# Designing a nanobody against ribosomal protein L23a

The surface that this nanobody covered on ribosomal protein L23a, from Boreoeutheria, comprised a strand edge, a largely hydrophobic helix face beside it, and the end of the chain. It offered backbone groups for hydrogen bonding and nonpolar side chains for packing.

Target sequence: MKKIEDNNTLVFIVEVKANKHQIKQAVKKLYDIDVAKVNTLIRPDGEKKAYVRLTPDYDALDVANKIGII

Starting nanobody: QVQLVESGGGVVQPGRSLRLSCAASGSISSFKVLGWYRQAPGKQRELVASIATGVGITNYADSVKGRFTISRDNSKNTMYLQMNSLKPEDTAVYYCYASLNGNLIVSPDDPDAYWGQGTQVTVSS

Predicted starting complex, target first:
Amino acid sequence: MKKIEDNNTLVFIVEVKANKHQIKQAVKKLYDIDVAKVNTLIRPDGEKKAYVRLTPDYDALDVANKIGII
Amino acid sequence: QVQLVESGGGVVQPGRSLRLSCAASGSISSFKVLGWYRQAPGKQRELVASIATGVGITNYADSVKGRFTISRDNSKNTMYLQMNSLKPEDTAVYYCYASLNGNLIVSPDDPDAYWGQGTQVTVSS
């Protein structure tokens, strides 16, 4: 599964009931990073994916390595 | 001091299901990541599934995605691994873990990680 997308963006699987605000706050608090924008989609299989764009101060590849998703 | 105790392992036929439980002596809400690793004979311990606190950020090994589901119940200080459509390749000792940092992949040497004793799962006809 792809964990990094273009435009400084991390991809997470999250619980379906989580909204964009909750995801933004959770990622900021859990990983101590700034989030520019969150987009979500629900896959046909019922999984919710969160696309979390980081601010320019943070590099998605560096963060992904630090937290162990790549 | 935190102690983790796995249960629910056993011997089952291919295609059947098992549900593993991991009970904690302390509140699991204090940990940032909970998860399961497994180790088959002659192989290295590998990640099976993990879940971070908050909005339920999850990670699954490709070999189990779609078949296994990790979950938690904070009121019971317990996490679960539902294992469906079991295959002989799933035979291993399964270890639960809990981590104080946000890393979704945890080394066995990580000082922030706590491990259970393991429960054997055997999938054989």
């Amino acid at each position: 599964m792809k964990k990094i997308e273009d435009n400084n963006t991390l991809v997470f699987i999250v619980e379906v009931k989580a909204n964009k605000h909750q995801i933004k706050q959770a990622v900021k608090k859990l990983y101590d990073i700034d989030v520019a924008k969150v987009n979500t989609l629900i896959r046909p299989d019922g999984e919710k994916k969160a696309y979390v764009r980081l601010t320019p101060d943070y590099d998605a590849l560096d963060v992904a390595n630090k937290i162990g998703i790549i | 001091q935190v102690q983790l105790v796995e249960s629910g392992g056993g011997v089952v036929q291919p295609g059947r299901s098992l549900r593993l439980s991991c009970a904690a002596s302390g509140s699991i809400s204090s940990f940032k990541v909970l998860g399961w690793y497994r180790q088959a004979p002659g192989k290295q311990r590998e990640l099976v599934a993990s879940i971070a606190t908050g909005v339920g950020i999850t990670n699954y090994a490709d070999s189990v995605k779609g078949r296994f589901t990790i979950s938690r119940d904070n009121s019971k200080n317990t996490m679960y691994l539902q294992m469906n459509s079991l295959k002989p390749e799933d035979t291993a000792v399964y270890y639960c873990y809990a981590s104080l940092n946000g890393n979704l992949i945890v080394s066995p040497d990580d000082p922030d990680a706590y491990w259970g004793q393991g429960t054997q799962v055997t999938v054989s006809s």

All structures and binding effects described here were inferred by computation, and none was observed experimentally. Residues are numbered sequentially along each chain, without an antibody numbering scheme.

At the start, the binder's CDR2 loop lay along the strand. Its V55 and T58 made backbone hydrogen bonds with target E15 and I13, and its I57 rested on target F12. In CDR3, residues 102 to 105 met target Y31 and I67 to I69, while K32 in CDR1 leaned on target L30. Each step altered the best design so far and was judged against it.

1. N59Q+L104F was predicted to boost binding and became the best design so far. Binder Q59 kept the hydrogen bond to target K3 and added packing against target I69. Binder F104, like the leucine, bonded to the backbone of target I67 and touched I69. The larger side chains may have covered the chain end better, though neither was tested alone.

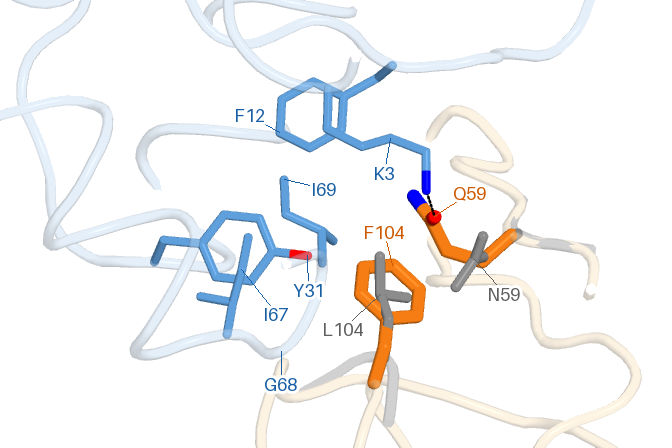
L104F and N59Q near target K3, I67 and I69, with old side chains gray, new ones orange and target residues blue. Throughout, dashed lines are the polar contacts of just the one model drawn; a bond that most other predictions lack is treated as absent in the text.

2. V55I+G56L+G102Y was predicted to diminish binding greatly and was dropped. Binder V55 had nestled among target V14, A18, Q22, I23 and A26, with its neighbour G56 skimming the strand and the backbone of binder G102 bonding to target Y31. The variant could not be placed reliably, so crowding in CDR2 was only a possible cause.

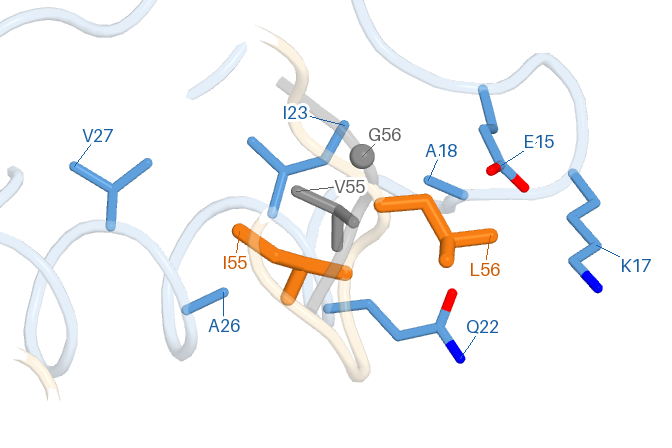
V55I and G56L beside target E15, A18, Q22, I23 and A26.

3. G54I+N103R+I105F diminished predicted binding and was set aside. Binder I54 found no steady partner, R103 gave up the asparagine's packing on target I67, and F105 covered target I67 and G68. The nanobody shifted, gaining contact between its F104 and the helix but losing, among others, the bond from its Q59 to target K3. The losses apparently outweighed the gains.

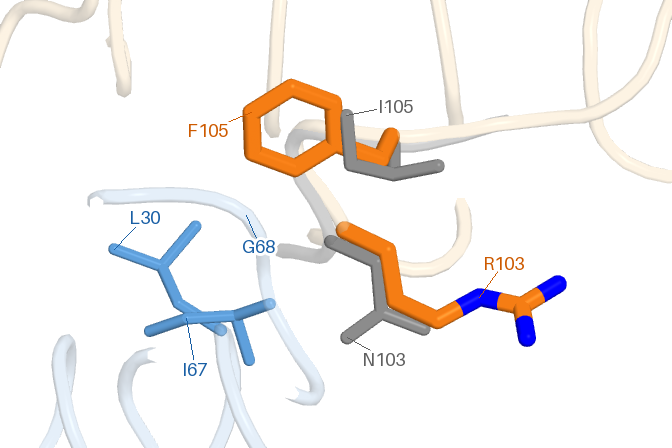
N103R and I105F near target L30, I67 and G68, with the old binder laid onto the new pose.

4. With G56Y+T58V+G102Y, predicted binding was sharply diminished, and the changes were discarded. Binder T58 and G102 had bonded through their backbones to target I13 and Y31, and no dependable complex emerged afterwards. An aromatic ring at binder position 56, so near the strand, may have obstructed the backbone pairing.

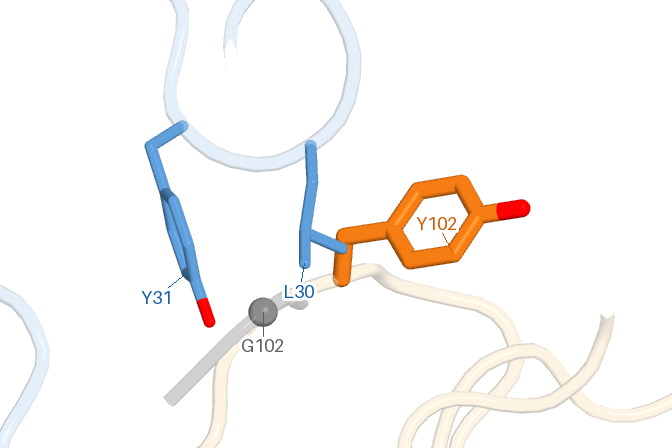
G102Y beside target L30 and Y31.

5. Q59N+N103R was expected to diminish binding and was not kept. Binder N59 still reached target K3 and I69, while R103 packed against target K66 instead of I67. Elsewhere, binder V55 lost target V14 and binder G102 lost its bond to target Y31, suggesting that the cost spread beyond the changed positions.

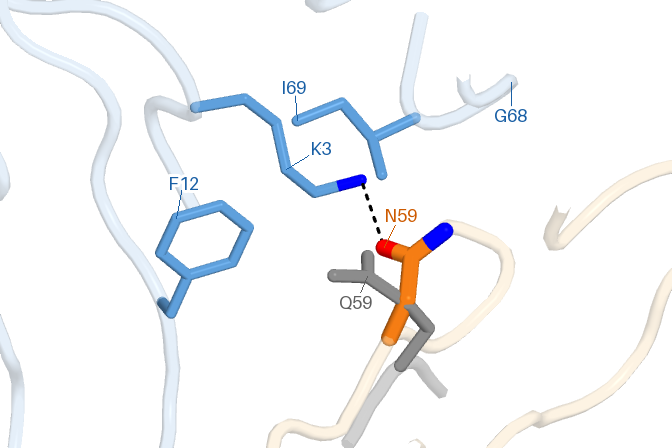
Q59N among target K3, F12, G68 and I69.

6. Q59N+N103R+I105Y also diminished modelled binding and was rejected. The shorter binder N59 held target K3 but let go of I69. Binder R103 bonded to the backbone of target K66 and packed against I67, and binder Y105 stayed on target G68. The lost packing may have mattered, but the contacts gave no clear explanation.

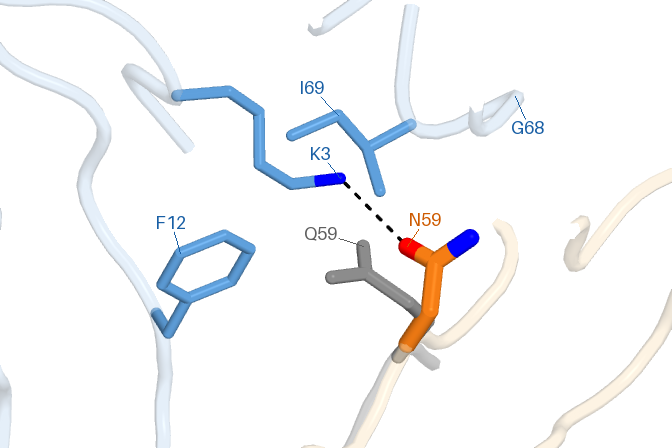
Q59N with target K3, F12, G68 and I69.

7. For G56I+G102V, the prediction was greatly diminished binding, so both glycines stayed. Binder G56 had grazed target I13, V14 and E15, and binder G102 had bonded to target Y31. No credible arrangement replaced these contacts. Branched side chains take up room and restrict the backbone, and either effect could have disturbed a loop.

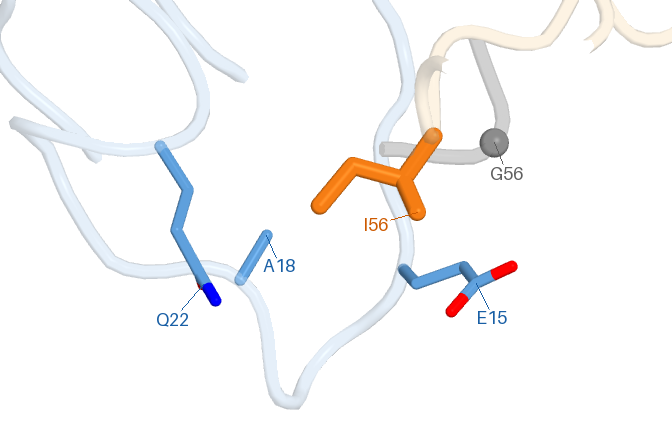
G56I near target E15, A18 and Q22.

8. G54E+G56P+F104V was predicted to diminish binding severely and was abandoned. The binder's glycines had lain near target E15, and its F104 against target I69, but the variant's position was uncertain. Glutamate might have been repelled by target E15, proline might have distorted CDR2, and valine offered less packing surface.

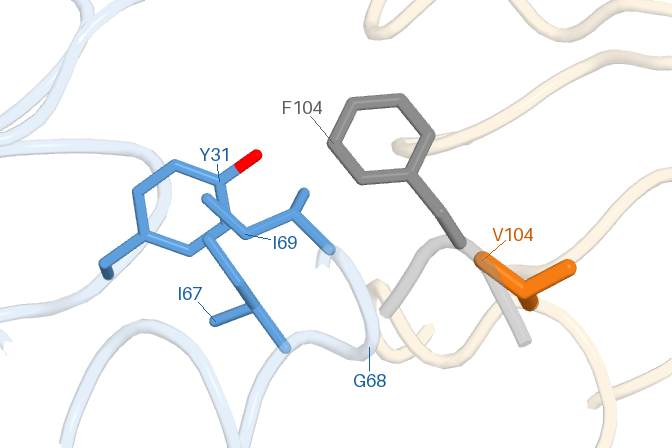
F104V near target Y31, I67 and I69, with the variant laid onto the earlier design's pose.

9. V55S+G102K+F104L strongly diminished computed binding and went no further. No trustworthy complex was obtained. Leucine at binder position 104 had made the same contacts as phenylalanine earlier, which cast suspicion on the other changes. Serine probably suited the largely nonpolar hollow around target V14, I23 and A26 poorly, and lysine brought a charge toward the helix.

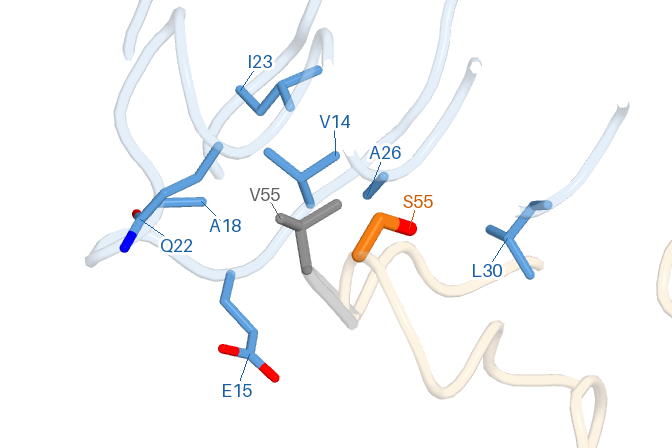
V55S among target V14, A18, I23 and A26, with the variant laid onto the earlier design's pose.

10. V55I+G56S+I57L was predicted to diminish binding markedly and was dropped. These binder positions had spanned the hollow, the strand edge and target F12, and the variant found no convincing placement. Each change was chemically modest, which suggested that this stretch of CDR2 depended on a close match of shape.

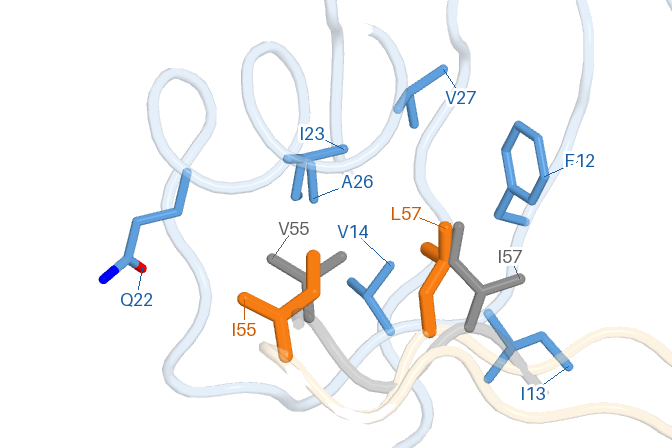
V55I and I57L beside target F12, V14, I23 and A26.

11. G54I+G102L+D112N boosted predicted binding and became the best design so far. Binder I54 packed against target Q22, and binder L102 exchanged the glycine's bond to target Y31 for packing on A26, K29 and L30. Binder position 112 had no steady contact before or after. As the nanobody shifted, its I57 gained target V14, its F104 gained target L30, and its framework K65 bonded to the backbone of target G68. Binder K32, V55 and T58 lost their respective holds on target L30, V14 and I13. Broader hydrophobic coverage of the helix plausibly repaid those losses, though no change was isolated.

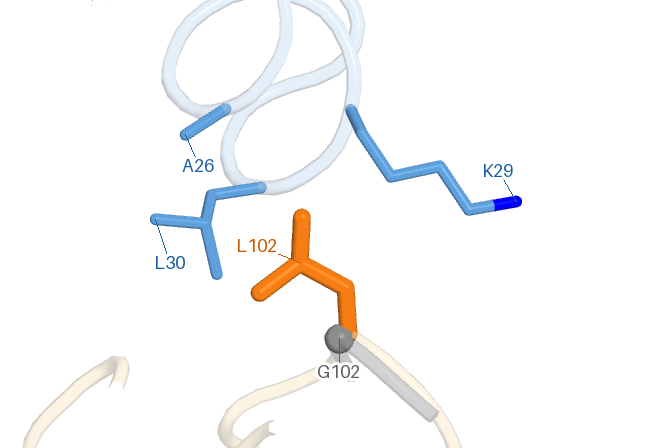
G102L against target A26, K29 and L30, with the old binder laid onto the new pose.

12. I57L+T58Q+F104L was expected to diminish binding substantially and was discarded. Binder L57 kept target F12 and V14, and binder L104 kept target Y31, but both lost target L30. Binder position 58 merely brushed the target in either form. Uncovering L30 was a likely cause, since equally greasy side chains need not reach the same places.

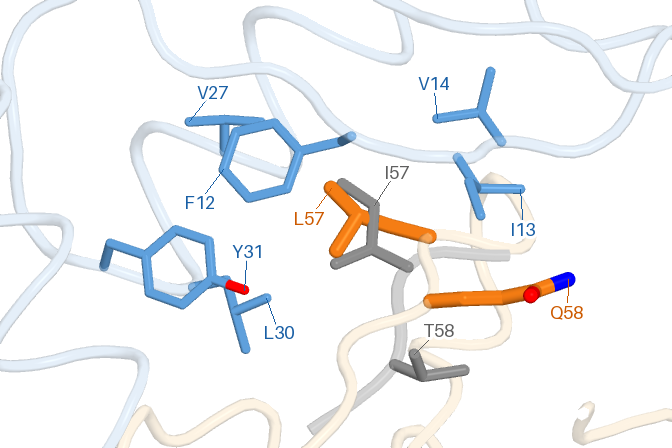
I57L and T58Q near target F12, I13, V14, L30 and Y31.

13. Under I54N+I57A+L102I, modelled binding was greatly diminished, and nothing was carried forward. The replaced binder residues had covered target F12 and V14 as well as Q22, A26, K29 and L30 on the helix. No reliable structure resulted. Making one side chain polar, shortening another and reshaping the third probably removed too much packing.

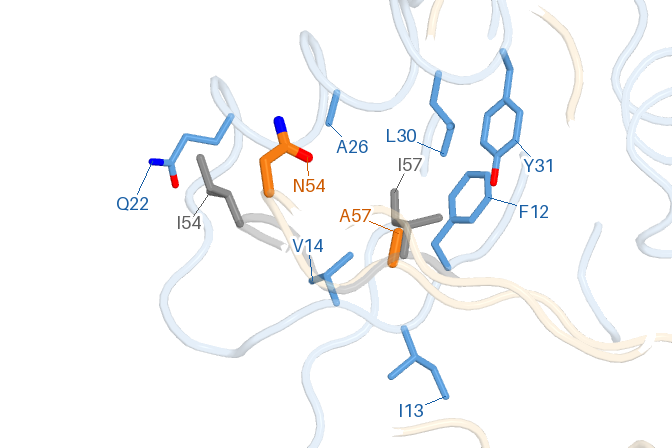
I57A and I54N near target F12, V14, Q22 and L30.

14. K32D+N101R+N103R was predicted to boost binding and took over as the best design so far. Binder positions 32 and 101 had no steady contact before or after, and position 103 still only grazed target L30. The contacts did not explain the gain, although altered charge near target K29 or a change in loop shape might have contributed.

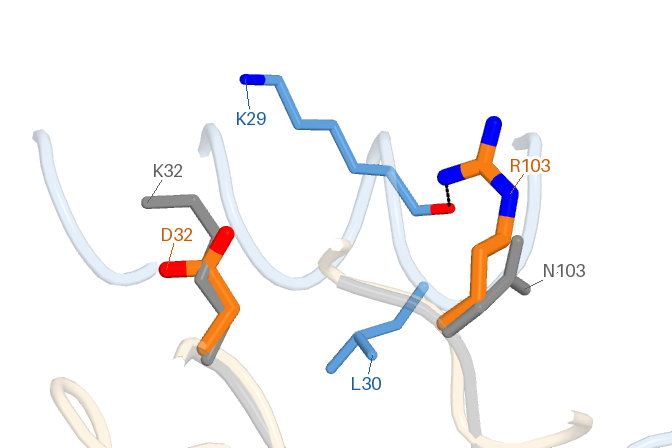
N103R and K32D near target K29 and L30.

15. V55R+Q59I+F104W diminished predicted binding heavily and was rejected. Binder V55 had filled the hollow, Q59 had bonded to the backbone of target I67, and F104 had covered target L30 and Y31. The new complex was too uncertain to read. Arginine was probably too long and charged for the hollow, and isoleucine could offer no side-chain hydrogen bond.

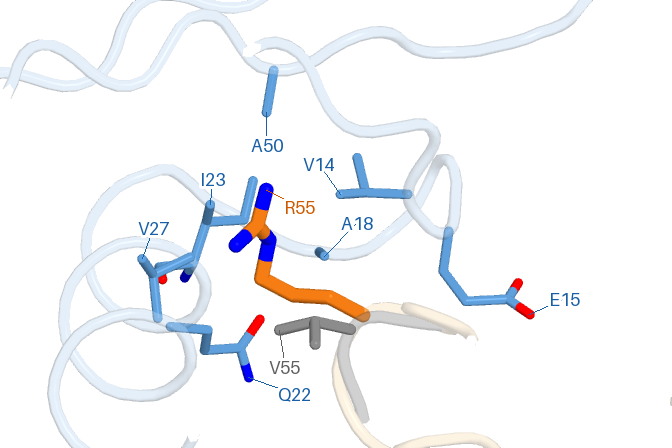
V55R among target V14, E15, A18, Q22 and I23, with the variant laid onto the earlier design's pose.

16. A52N+V55Y+G56H was computed to diminish binding steeply and was set aside. Binder A52 and G56 had made only glancing contacts, while binder V55 had paired with the backbone of target E15. The variant had no well-defined placement, perhaps because adjacent rings could not fit where valine and glycine had been.

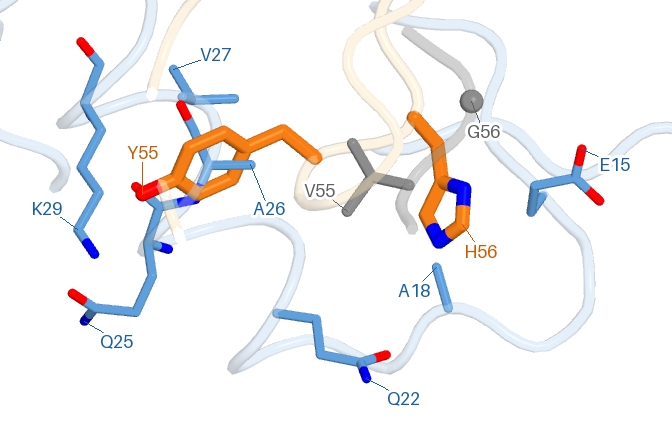
V55Y and G56H near target E15, A18, Q22 and A26, with the variant laid onto the earlier design's pose.

17. T53I+L102E+R103L was predicted to diminish binding and was not adopted. Binder E102 still lay against target A26, K29 and L30, binder positions 53 and 103 remained marginal, and binder A52 gained packing on target L30. Holding a carboxylate against a mostly nonpolar patch may have been costly, even with a lysine nearby.

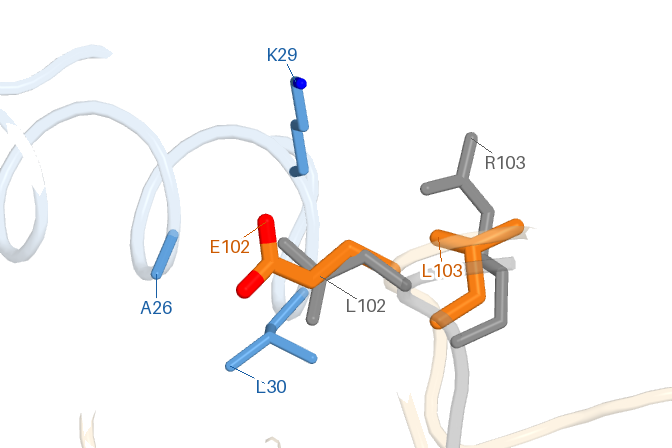
L102E and R103L beside target A26, K29 and L30.

18. With V55I+I57V+Q59F, expected binding was diminished, and the changes were dropped. Binder I55 preserved the valine's contacts, and binder A52 gained target L30. However, the shorter binder V57 lost target V14 and L30, and binder F59 lost the bond to target I67. Those losses seemed the likelier cause.

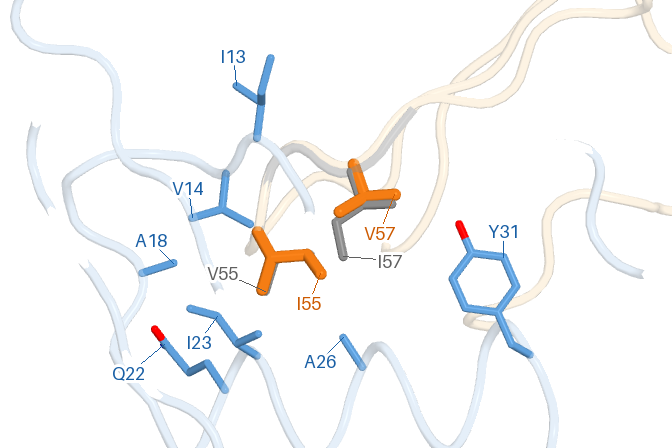
V55I and I57V near target V14, A18, Q22, I23 and A26.

19. T53S+L102V+R103L was predicted to diminish binding greatly and was discarded. Binder V102 held target K29 and L30 but no longer reached A26, and binder positions 53 and 103 lost their faint contacts. Valine's shorter reach may have mattered, though it hardly explained so large a decline.

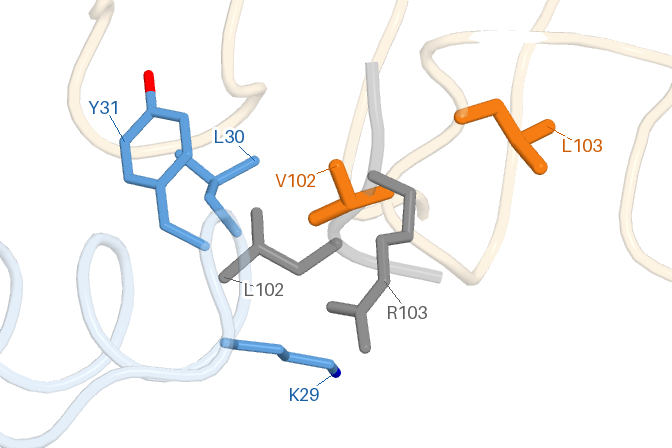
L102V and R103L near target K29, L30 and Y31, with the old binder laid onto the new pose.

The best design overall came from step 14 and was predicted to bind far better than the starting nanobody. It carried K32D+G54I+N59Q+N101R+G102L+N103R+L104F+D112N.

Final sequence: QVQLVESGGGVVQPGRSLRLSCAASGSISSFDVLGWYRQAPGKQRELVASIATIVGITQYADSVKGRFTISRDNSKNTMYLQMNSLKPEDTAVYYCYASLRLRFIVSPDDPNAYWGQGTQVTVSS

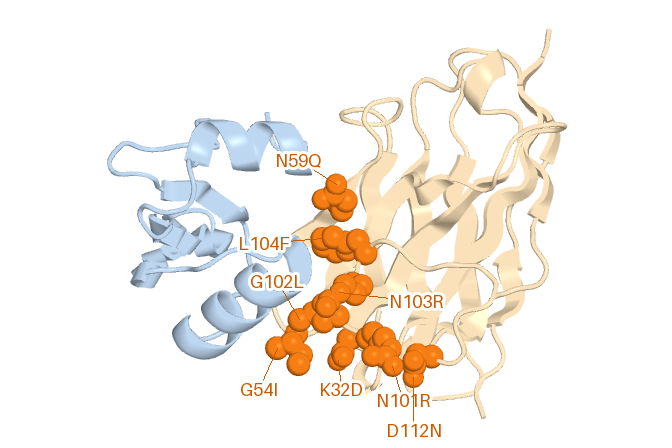
The whole final complex, with the target pale blue, the binder pale orange and side chains that differ from the start as orange spheres.

The predictions favored hydrophobic coverage of the target's helix and strand, edged by polar bonds. In CDR2, that meant a compact binder V55 among target A18, Q22, I23 and A26, with its backbone paired to target E15. Beside it, binder I54 lay on target Q22, and binder I57 bridged target F12, V14 and L30. In CDR3, they favored a leucine at 102, long enough to span target A26, K29 and L30, and an aromatic F104 over target L30 and Y31. Binder Q59 and K65 bonded to the backbones of target I67 and G68, and binder R72 formed a salt bridge with target E15.

The predictions disfavored polar or bulky residues at binder position 55, shorter or reshaped ones at 57, and charged or shorter substitutes for leucine at 102. Every variant that replaced binder G56 lacked a dependable complex. Because changes always came in groups, these preferences remained inferences, but together they favored keeping that glycine, preserving the close fit of CDR2 and leaving target L30 well covered.